Fitting a minibinder to 2-hydroxychromene-2-carboxylate isomerase

The surface this binder covers is a patchwork of helices and loops, with exposed hydrophobic side chains scattered among charged groups and open stretches of backbone. It belongs to 2-hydroxychromene-2-carboxylate isomerase from Sphingobium xenophagum, and the 94-residue minibinder lays five strands across it.

Target sequence: MTKTIDFYFDFISPFSYLAQVKLPDLARRTGCVIEYRPIDIPEAKIAAGNYGPSNREVVPKIKVMMADLERWAAKYEVPLTFPASFACSDWNCAALYARGQDQAEAFVTAAYHRIWGIGIDPRDQNELRGCAEDVGLDADALCEFVRSPAGQGEYRKARTQAYQRGVFGAPMMFVDDQIFWGNDRLDFLESYLLD

Starting binder: MDVDETRYYDENGNLLAVKVYFKKESNGVPRFLFVFIYVYTDDDGDLWLRSVEVIFISGNNASVSYYPTDEEITEEEIQDLINEAVEEFEKEAE

Computed backbone of the complex, before any changes:
């Protein structure tokens, strides 16, 4: 029976970008399918009742985290450039449109490349439209979905269901009753799936 | 400016958080400002500050300021906090 990896992501997360670099091939090697589930990381933190400081409150931890991002990007042989803005809500919603068109993997891959590979400004609607076109999606329809009450409703439902399931950040990968948090847990995820 | 501000609200439209991000480059080195402001609204509709976290990153250097508090605040004072953080961030580049 084909297993599904529920991949909880947010386009503001560089670690979710790094996870996406490897997840498609991991799923292919293990005979799994990926279900792309966009969230909102700050909202997830609030929903979990966590109003305190991030792990980043400790200066040495921030320096290690920044270095780790560069180490992972080098290991994965991908560029890493912080985007001009973290206003990625429309892109997260657009991923649901792409999922409805059976293009979730292509769209999420292309979107992460633009946002974290190139470091574009997610507020620039021409970037979102170009991303849609690059993967063969109708840019007008995608943007209409994102602006629509129906599209926003689907994105809100996706976020609510994630938080009720215990999602508190990204990347998180759920398969069976197992939860893996972070791109640095992909080897454990693969080992689990190969058993 | 390229200052990026995102606001989070509860189901009743009450503000819960403000997230600020500002990316700048100085002498080929990327620099980042993050500000996280968490608030709540009391039963009378008054807005209260839970905490402010301000993070400056410049190359391999970082500084973090965190102010846990429980003080009444206005929208104008929230904007003042943001403007002060941006101003300080830009001064350190020079």
């Amino acid at each position: 029976m084909t297993k599904t990896i529920d991949f909880y992501f947010d386009f503001i997360s560089p670690f979710s970008y790094l996870a996406q670099v490897k997840l498609p091939d991991l799923a292919r090697r293990t005979g799994c399918v990926i279900e792309y589930r966009p969230i909102d990381i700050p909202e997830a933190k609030i929903a979990a009742g966590n109003y305190g400081p991030s792990n980043r409150e400790v200066v040495p931890k921030i320096k290690v985290m920044m270095a780790d991002l560069e180490r992972w990007a080098a290991k994965y042989e991908v560029p890493l450039t912080f985007p001009a803005s973290f206003a990625c809500s429309d892109w997260n919603c657009a991923a649901l449109y792409a999922r409805g068109q059976d293009q979730a993997e292509a769209f999420v891959t292309a979107a992460y490349h633009r946002i974290w590979g190139i470091g574009i400004d997610p507020r620039d609607q021409n970037e979102l439209r170009g991303c849609a076109e690059d993967v063969g999606l109708d840019a007008d329809a995608l943007c209409e979905f994102v602006r629509s009450p129906a599209g926003q409703g689907e994105y809100r439902k996706a976020r609510t269901q994630a938080y009720q399931r215990g999602v508190f950040g990204a990347p998180m990968m759920f398969v069976d009753d197992q939860i893996f948090w972070g791109n640095d847990r992909l080897d454990f995820l693969e080992s689990y799936l190969l058993d | 400016m390229d200052v990026d501000e995102t606001r989070y609200y509860d189901e009743n439209g009450n503000l819960l958080a403000v997230k600020v991000y500002f990316k700048k480059e100085s002498n080929g080195v990327p620099r980042f400002l993050f500000v996280f402001i968490y608030v709540y609204t009391d039963d009378d509709g008054d807005l209260w500050l839970r905490s402010v976290e301000v993070i400056f990153i410049s190359g391999n250097n970082a500084s973090v300021s965190y102010y846990p508090t429980d003080e009444e605040i206005t929208e104008e004072e929230i904007q003042d906090l943001i403007n002060e953080a941006v101003e300080e961030f830009e001064k350190e580049a020079e």

All structures and binding outcomes here are computed predictions, untested by experiment. Each variant adds two mutations to the working design, meaning the best binder so far.

What happens with K23Y and V64T? The binder's Lys23, on strand 2, hydrogen-bonds to the backbone of target Phe82, while its Val64, on strand 5, rests against target Glu57 and Val59. Predicted binding is far weaker. The binder can no longer be placed reliably, so there are no contacts to explain why.

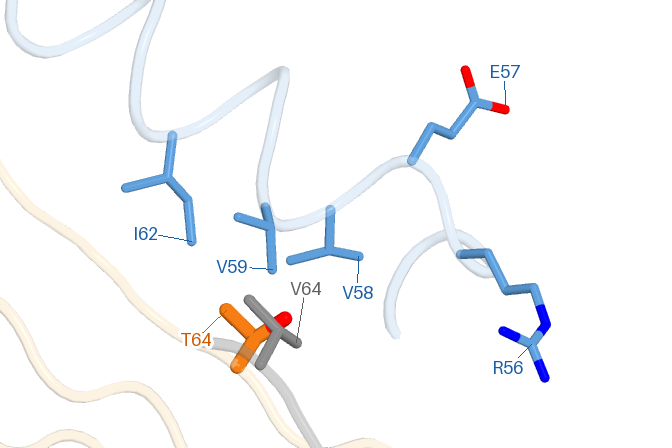
V64T beside target Glu57 and Val59, with the old side chain gray, the new one orange and target residues blue. Each close-up shows one of several predicted models, with close polar atoms joined by dashes; the text follows the consensus of the predictions, so the two can differ.

How do L16Q and F36E fare? Binder Leu16, on strand 2, touches target Ile46, and binder Phe36, on strand 3, lies against target Arg56. The pair is predicted to be harmless but no better, and is not kept. The glutamine still reaches Ile46, and the glutamate forms a salt bridge with target Lys45, a gain perhaps offset by contacts lost elsewhere.

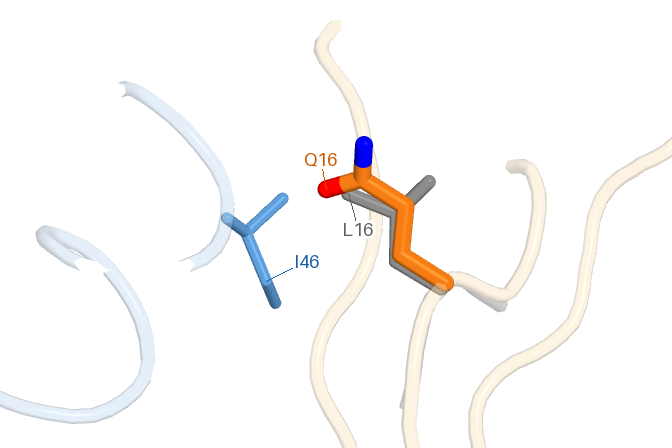
L16Q next to target Ile46.

What about K19F with E72K? The binder's Lys19, on strand 2, leans on target Phe86, while its Glu72 sits in a loop without lasting target contact. The modelled interface improves, and this becomes the working design. The new phenylalanine also meets Phe86, and the new lysine stays clear of the target. An aromatic ring plausibly suits that hydrophobic neighbour better than a charged chain, though neither mutation is tested alone.

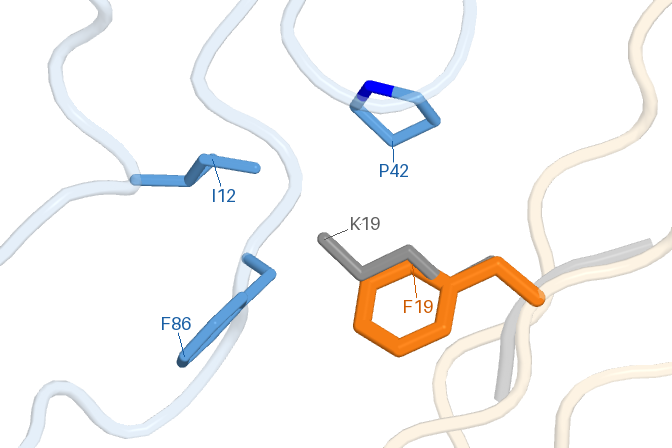
K19F among target Ile12, Pro42 and Phe86.

What do the larger side chains of Y21W and S51Y do? Binder Tyr21, on strand 2, hydrogen-bonds to the backbone of target Pro83 and covers Ala84, Ser85 and Phe86. Binder Ser51, on strand 4, only grazes target Tyr51. The mutations are expected to hurt badly, and no reliable binding arrangement emerges. Either ring may be too bulky for its site.

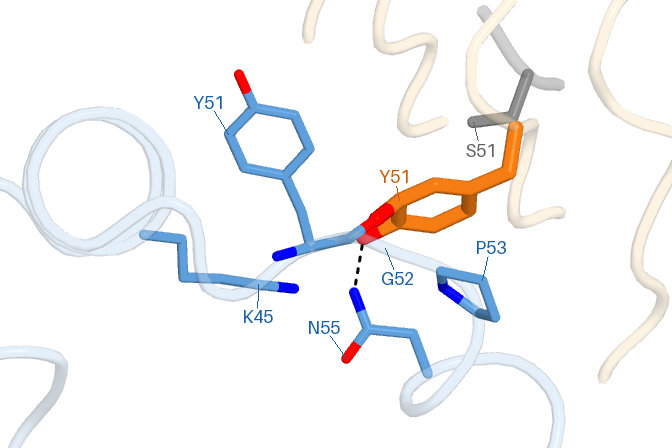
S51Y near target Tyr51, Gly52 and Pro53.

Where do K23I and S51W lead? They replace the lysine bonded to target Phe82 and the serine brushing target Tyr51. The modelled interface deteriorates sharply. The isoleucine settles on target Ser85 and Phe86, and the tryptophan on target Gly52 and Pro53. However, the lysine's backbone bond is gone, as is that of binder Tyr21, suggesting that extra packing is a poor substitute.

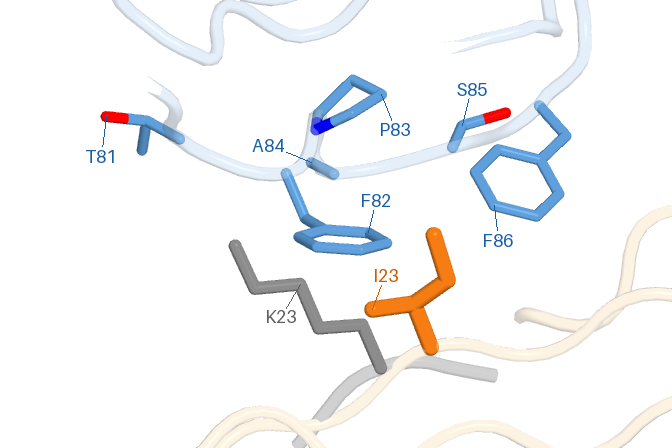
K23I along the target loop from Thr81 to Phe86.

How does the design respond to D4E and A62F? Binder Asp4, on strand 1, hydrogen-bonds to target Ser85 and the Phe86 backbone. Binder Ala62, on strand 5, just reaches target Val59, Ile62 and Lys63. Predicted binding is much weaker. The glutamate keeps those bonds and the phenylalanine presses on that helix, so the local contacts do not explain it. Elsewhere, binder Tyr8 loses target Ile46 and binder Phe19 loses target Phe86, hinting that added bulk disturbs the fit.

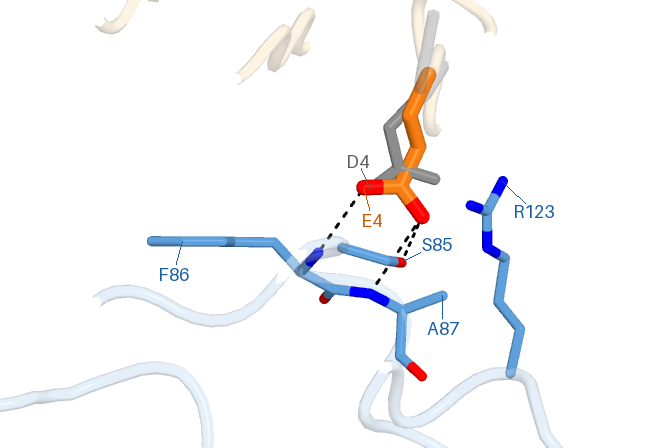
D4E with target Ser85, Phe86, Ala87 and Arg123.

What comes of F32L and A62V? The binder's Phe32, on strand 3, contacts target Phe82, and its Ala62 again only skims the helix. Predicted binding is slightly stronger, and both mutations join the working design. The leucine retains Phe82, the valine nestles against target Val59, Ile62 and Lys63, and binder Ile57 picks up target Met66. Together, the size changes may let the sheet sit more snugly.

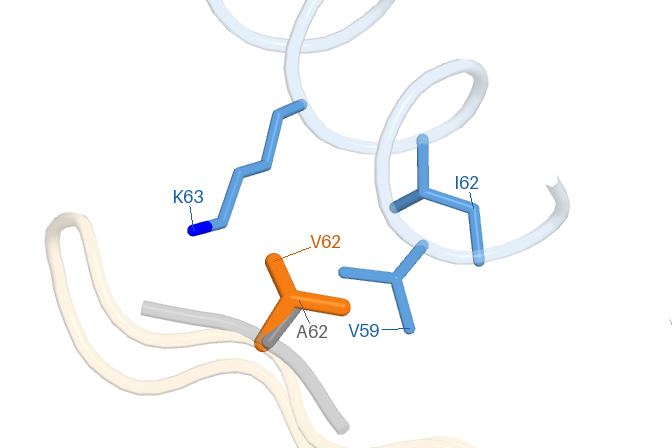
A62V facing target Val59, Ile62 and Lys63.

What if K23M is paired with I57D? Binder Lys23 still bonds to the backbone of target Phe82, and binder Ile57, on strand 4, lies against target Ile62 and Met66. This variant is predicted to be very harmful. The methionine hardly reaches the target, and the aspartate keeps only Met66. Losing a hydrogen bond and putting a charge on a hydrophobic patch are both plausible costs.

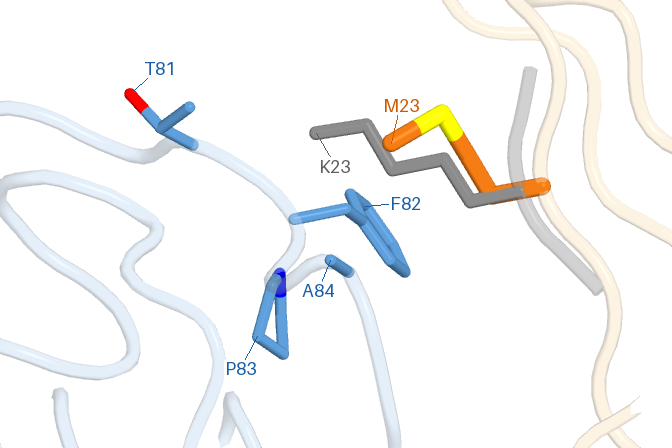
K23M near target Thr81, Phe82, Pro83 and Ala84.

How do L16T and Y21G play out? Binder Leu16 touches target Ile46, while binder Tyr21 bonds to the backbone of target Pro83 and rests on Ser85 and Phe86. The result is far weaker predicted binding, with no dependable placement of the binder. Glycine removes both ring and hydroxyl, and may also loosen the strand.

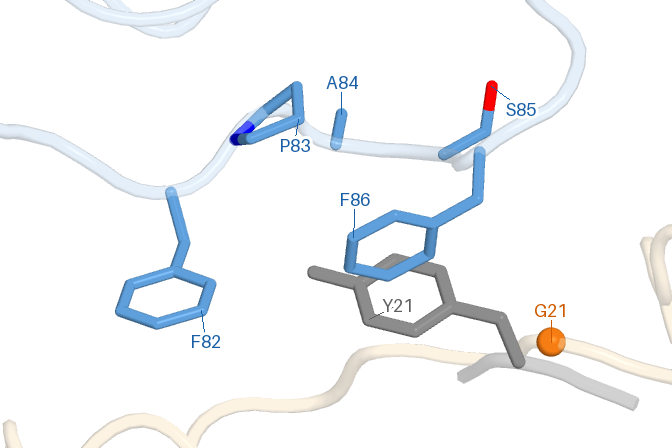
Y21G beside the target loop from Phe82 to Phe86.

What is the effect of D4T and V62D? Besides its bonds to target Ser85 and Phe86, binder Asp4 now has a salt bridge with target Arg123. Binder Val62 contacts target Val59, Ile62 and Lys63. Predicted binding is about the same, so the working design stands. The threonine keeps the Phe86 backbone bond and touches target Ala87, while the new aspartate retains only Lys63. Hydrogen bonds gained elsewhere may compensate for the losses.

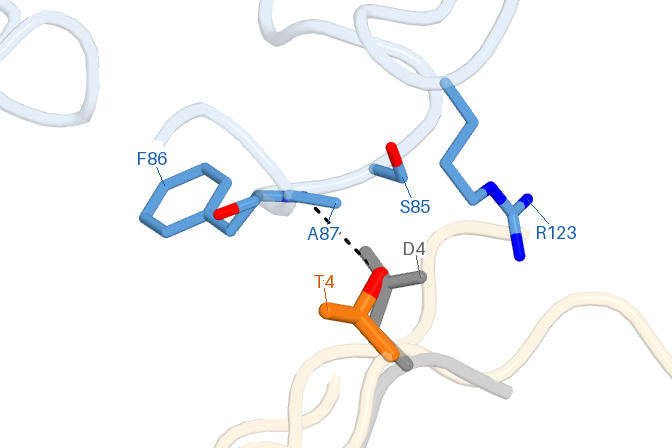
D4T with target Ser85, Phe86, Ala87 and Arg123.

What follows from Y38F and S51G? Binder Tyr38, on strand 3, sits on target Tyr51 and Gly52, and binder Ser51 now lightly touches target Gly52 and Pro53. The modelled interface is no better or worse, and the variant is set aside. The phenylalanine adds target Lys45, while the glycine makes no lasting contact. The effects could both be small, or could cancel.

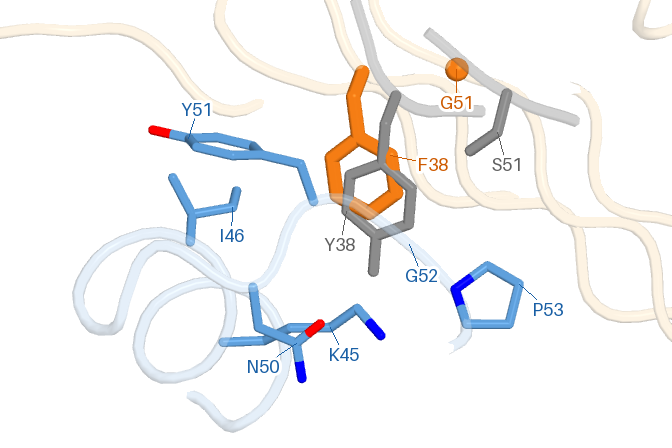
Y38F and S51G near target Lys45, Tyr51, Gly52 and Pro53.

And Y8F with S51H? Binder Tyr8, on strand 1, hydrogen-bonds to target Asp40 and lies across Pro42, Glu43 and Ile46, whereas binder Ser51 makes only glancing contact. Predicted binding hardly changes, and neither mutation is kept. The phenylalanine preserves the packing, and the histidine hydrogen-bonds to target Glu57. The ring at position 8 may matter more than its hydroxyl.

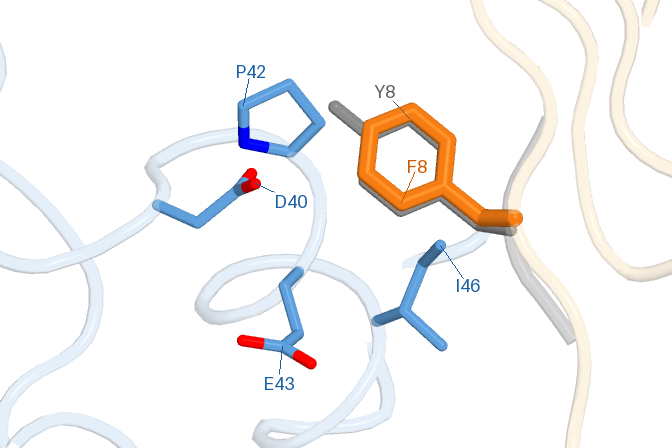
Y8F against target Asp40, Pro42, Glu43 and Ile46.

What do Y21T and F34L bring? The binder's Tyr21 bonds to the backbone of target Pro83, and both it and binder Phe34, on strand 3, touch target Phe86. The modelled interface deteriorates greatly. The threonine bonds to the backbone of target Ala84 instead, and the leucine meets target Phe82 and Phe86. The whole binder shifts, parting its Tyr8 from target Asp40, possibly because the shorter side chains cannot support the original seating.

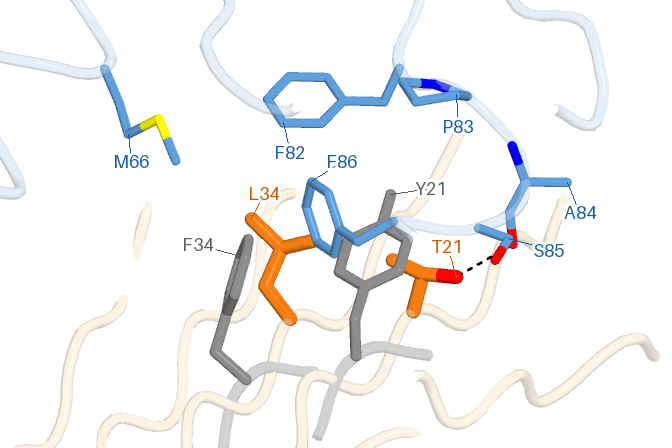
Y21T and F34L with target Met66 and the loop from Phe82 to Phe86.

How does Y38F fare alongside A17G? Binder Tyr38 rests on target Tyr51 and Gly52, and binder Ala17, on strand 2, grazes target Ile46. Predicted binding is stronger, and both mutations are kept. The glycine remains marginal to the interface, while the phenylalanine contacts target Lys45, Ile46 and Tyr51. Binder Ser51 also bonds to the backbone of target Tyr51. Since Y38F brings no gain with S51G, its partner seems to matter: removing the alanine's methyl may make room, or keeping the serine may help.

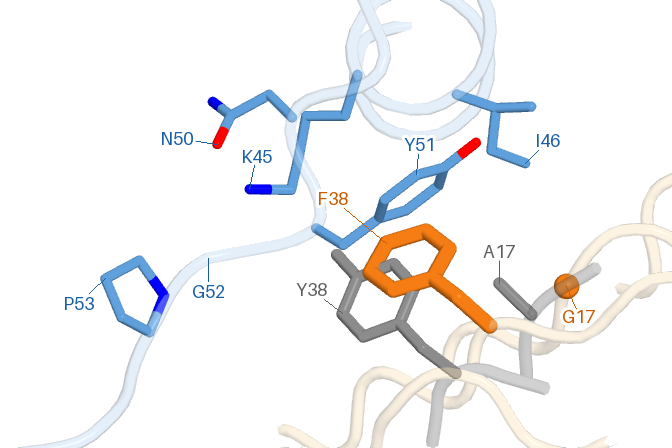
Y38F and A17G near target Lys45, Ile46, Tyr51 and Gly52.

This variant is the best overall, carrying A17G, K19F, F32L, Y38F, A62V and E72K. Its predicted binding is far stronger than the starting design's, although confidence in the modelled interface is only moderate.

Final binder: MDVDETRYYDENGNLLGVFVYFKKESNGVPRLLFVFIFVYTDDDGDLWLRSVEVIFISGNNVSVSYYPTDEKITEEEIQDLINEAVEEFEKEAE

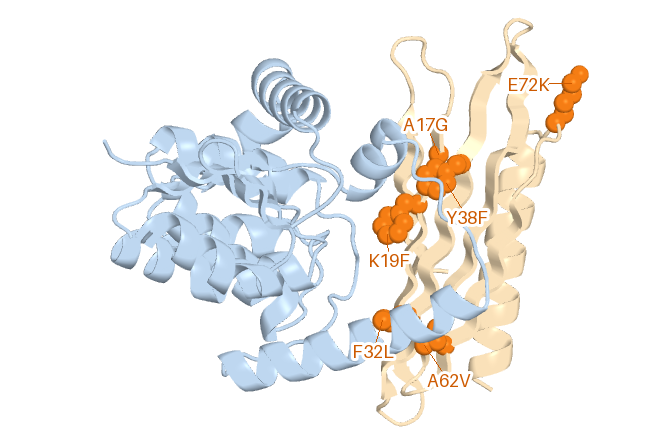
The final complex, with the target pale blue, the binder pale orange and side chains that differ from the start as orange spheres.

Against this target, the predictions favor hydrophobic packing combined with hydrogen bonds to exposed backbone. At the target loop from Phe82 to Phe86, they favor the binder's Tyr21 and Lys23 as hydrogen-bond donors, with its Phe19, Leu32 and Phe34 covering the target's rings. Every variant replacing Tyr21 or Lys23 has far weaker predicted binding, though each carries a second mutation.

Across target Pro42, Lys45, Ile46 and Tyr51, the models favor aromatic rings at binder positions 8 and 38, with the binder's Phe38 accompanied by Gly17. On the target helix bearing Val59, Ile62 and Met66, they favor medium-sized hydrophobic residues such as the binder's Ile57 and Val62, although aspartate is tolerated at 62. Binder positions 4, 16 and 36 also allow some variation. On the evidence of paired mutations, the changes to avoid are replacements at binder positions 21 and 23, a negative charge at 57, tyrosine or tryptophan at 51, and the added bulk of D4E with A62F.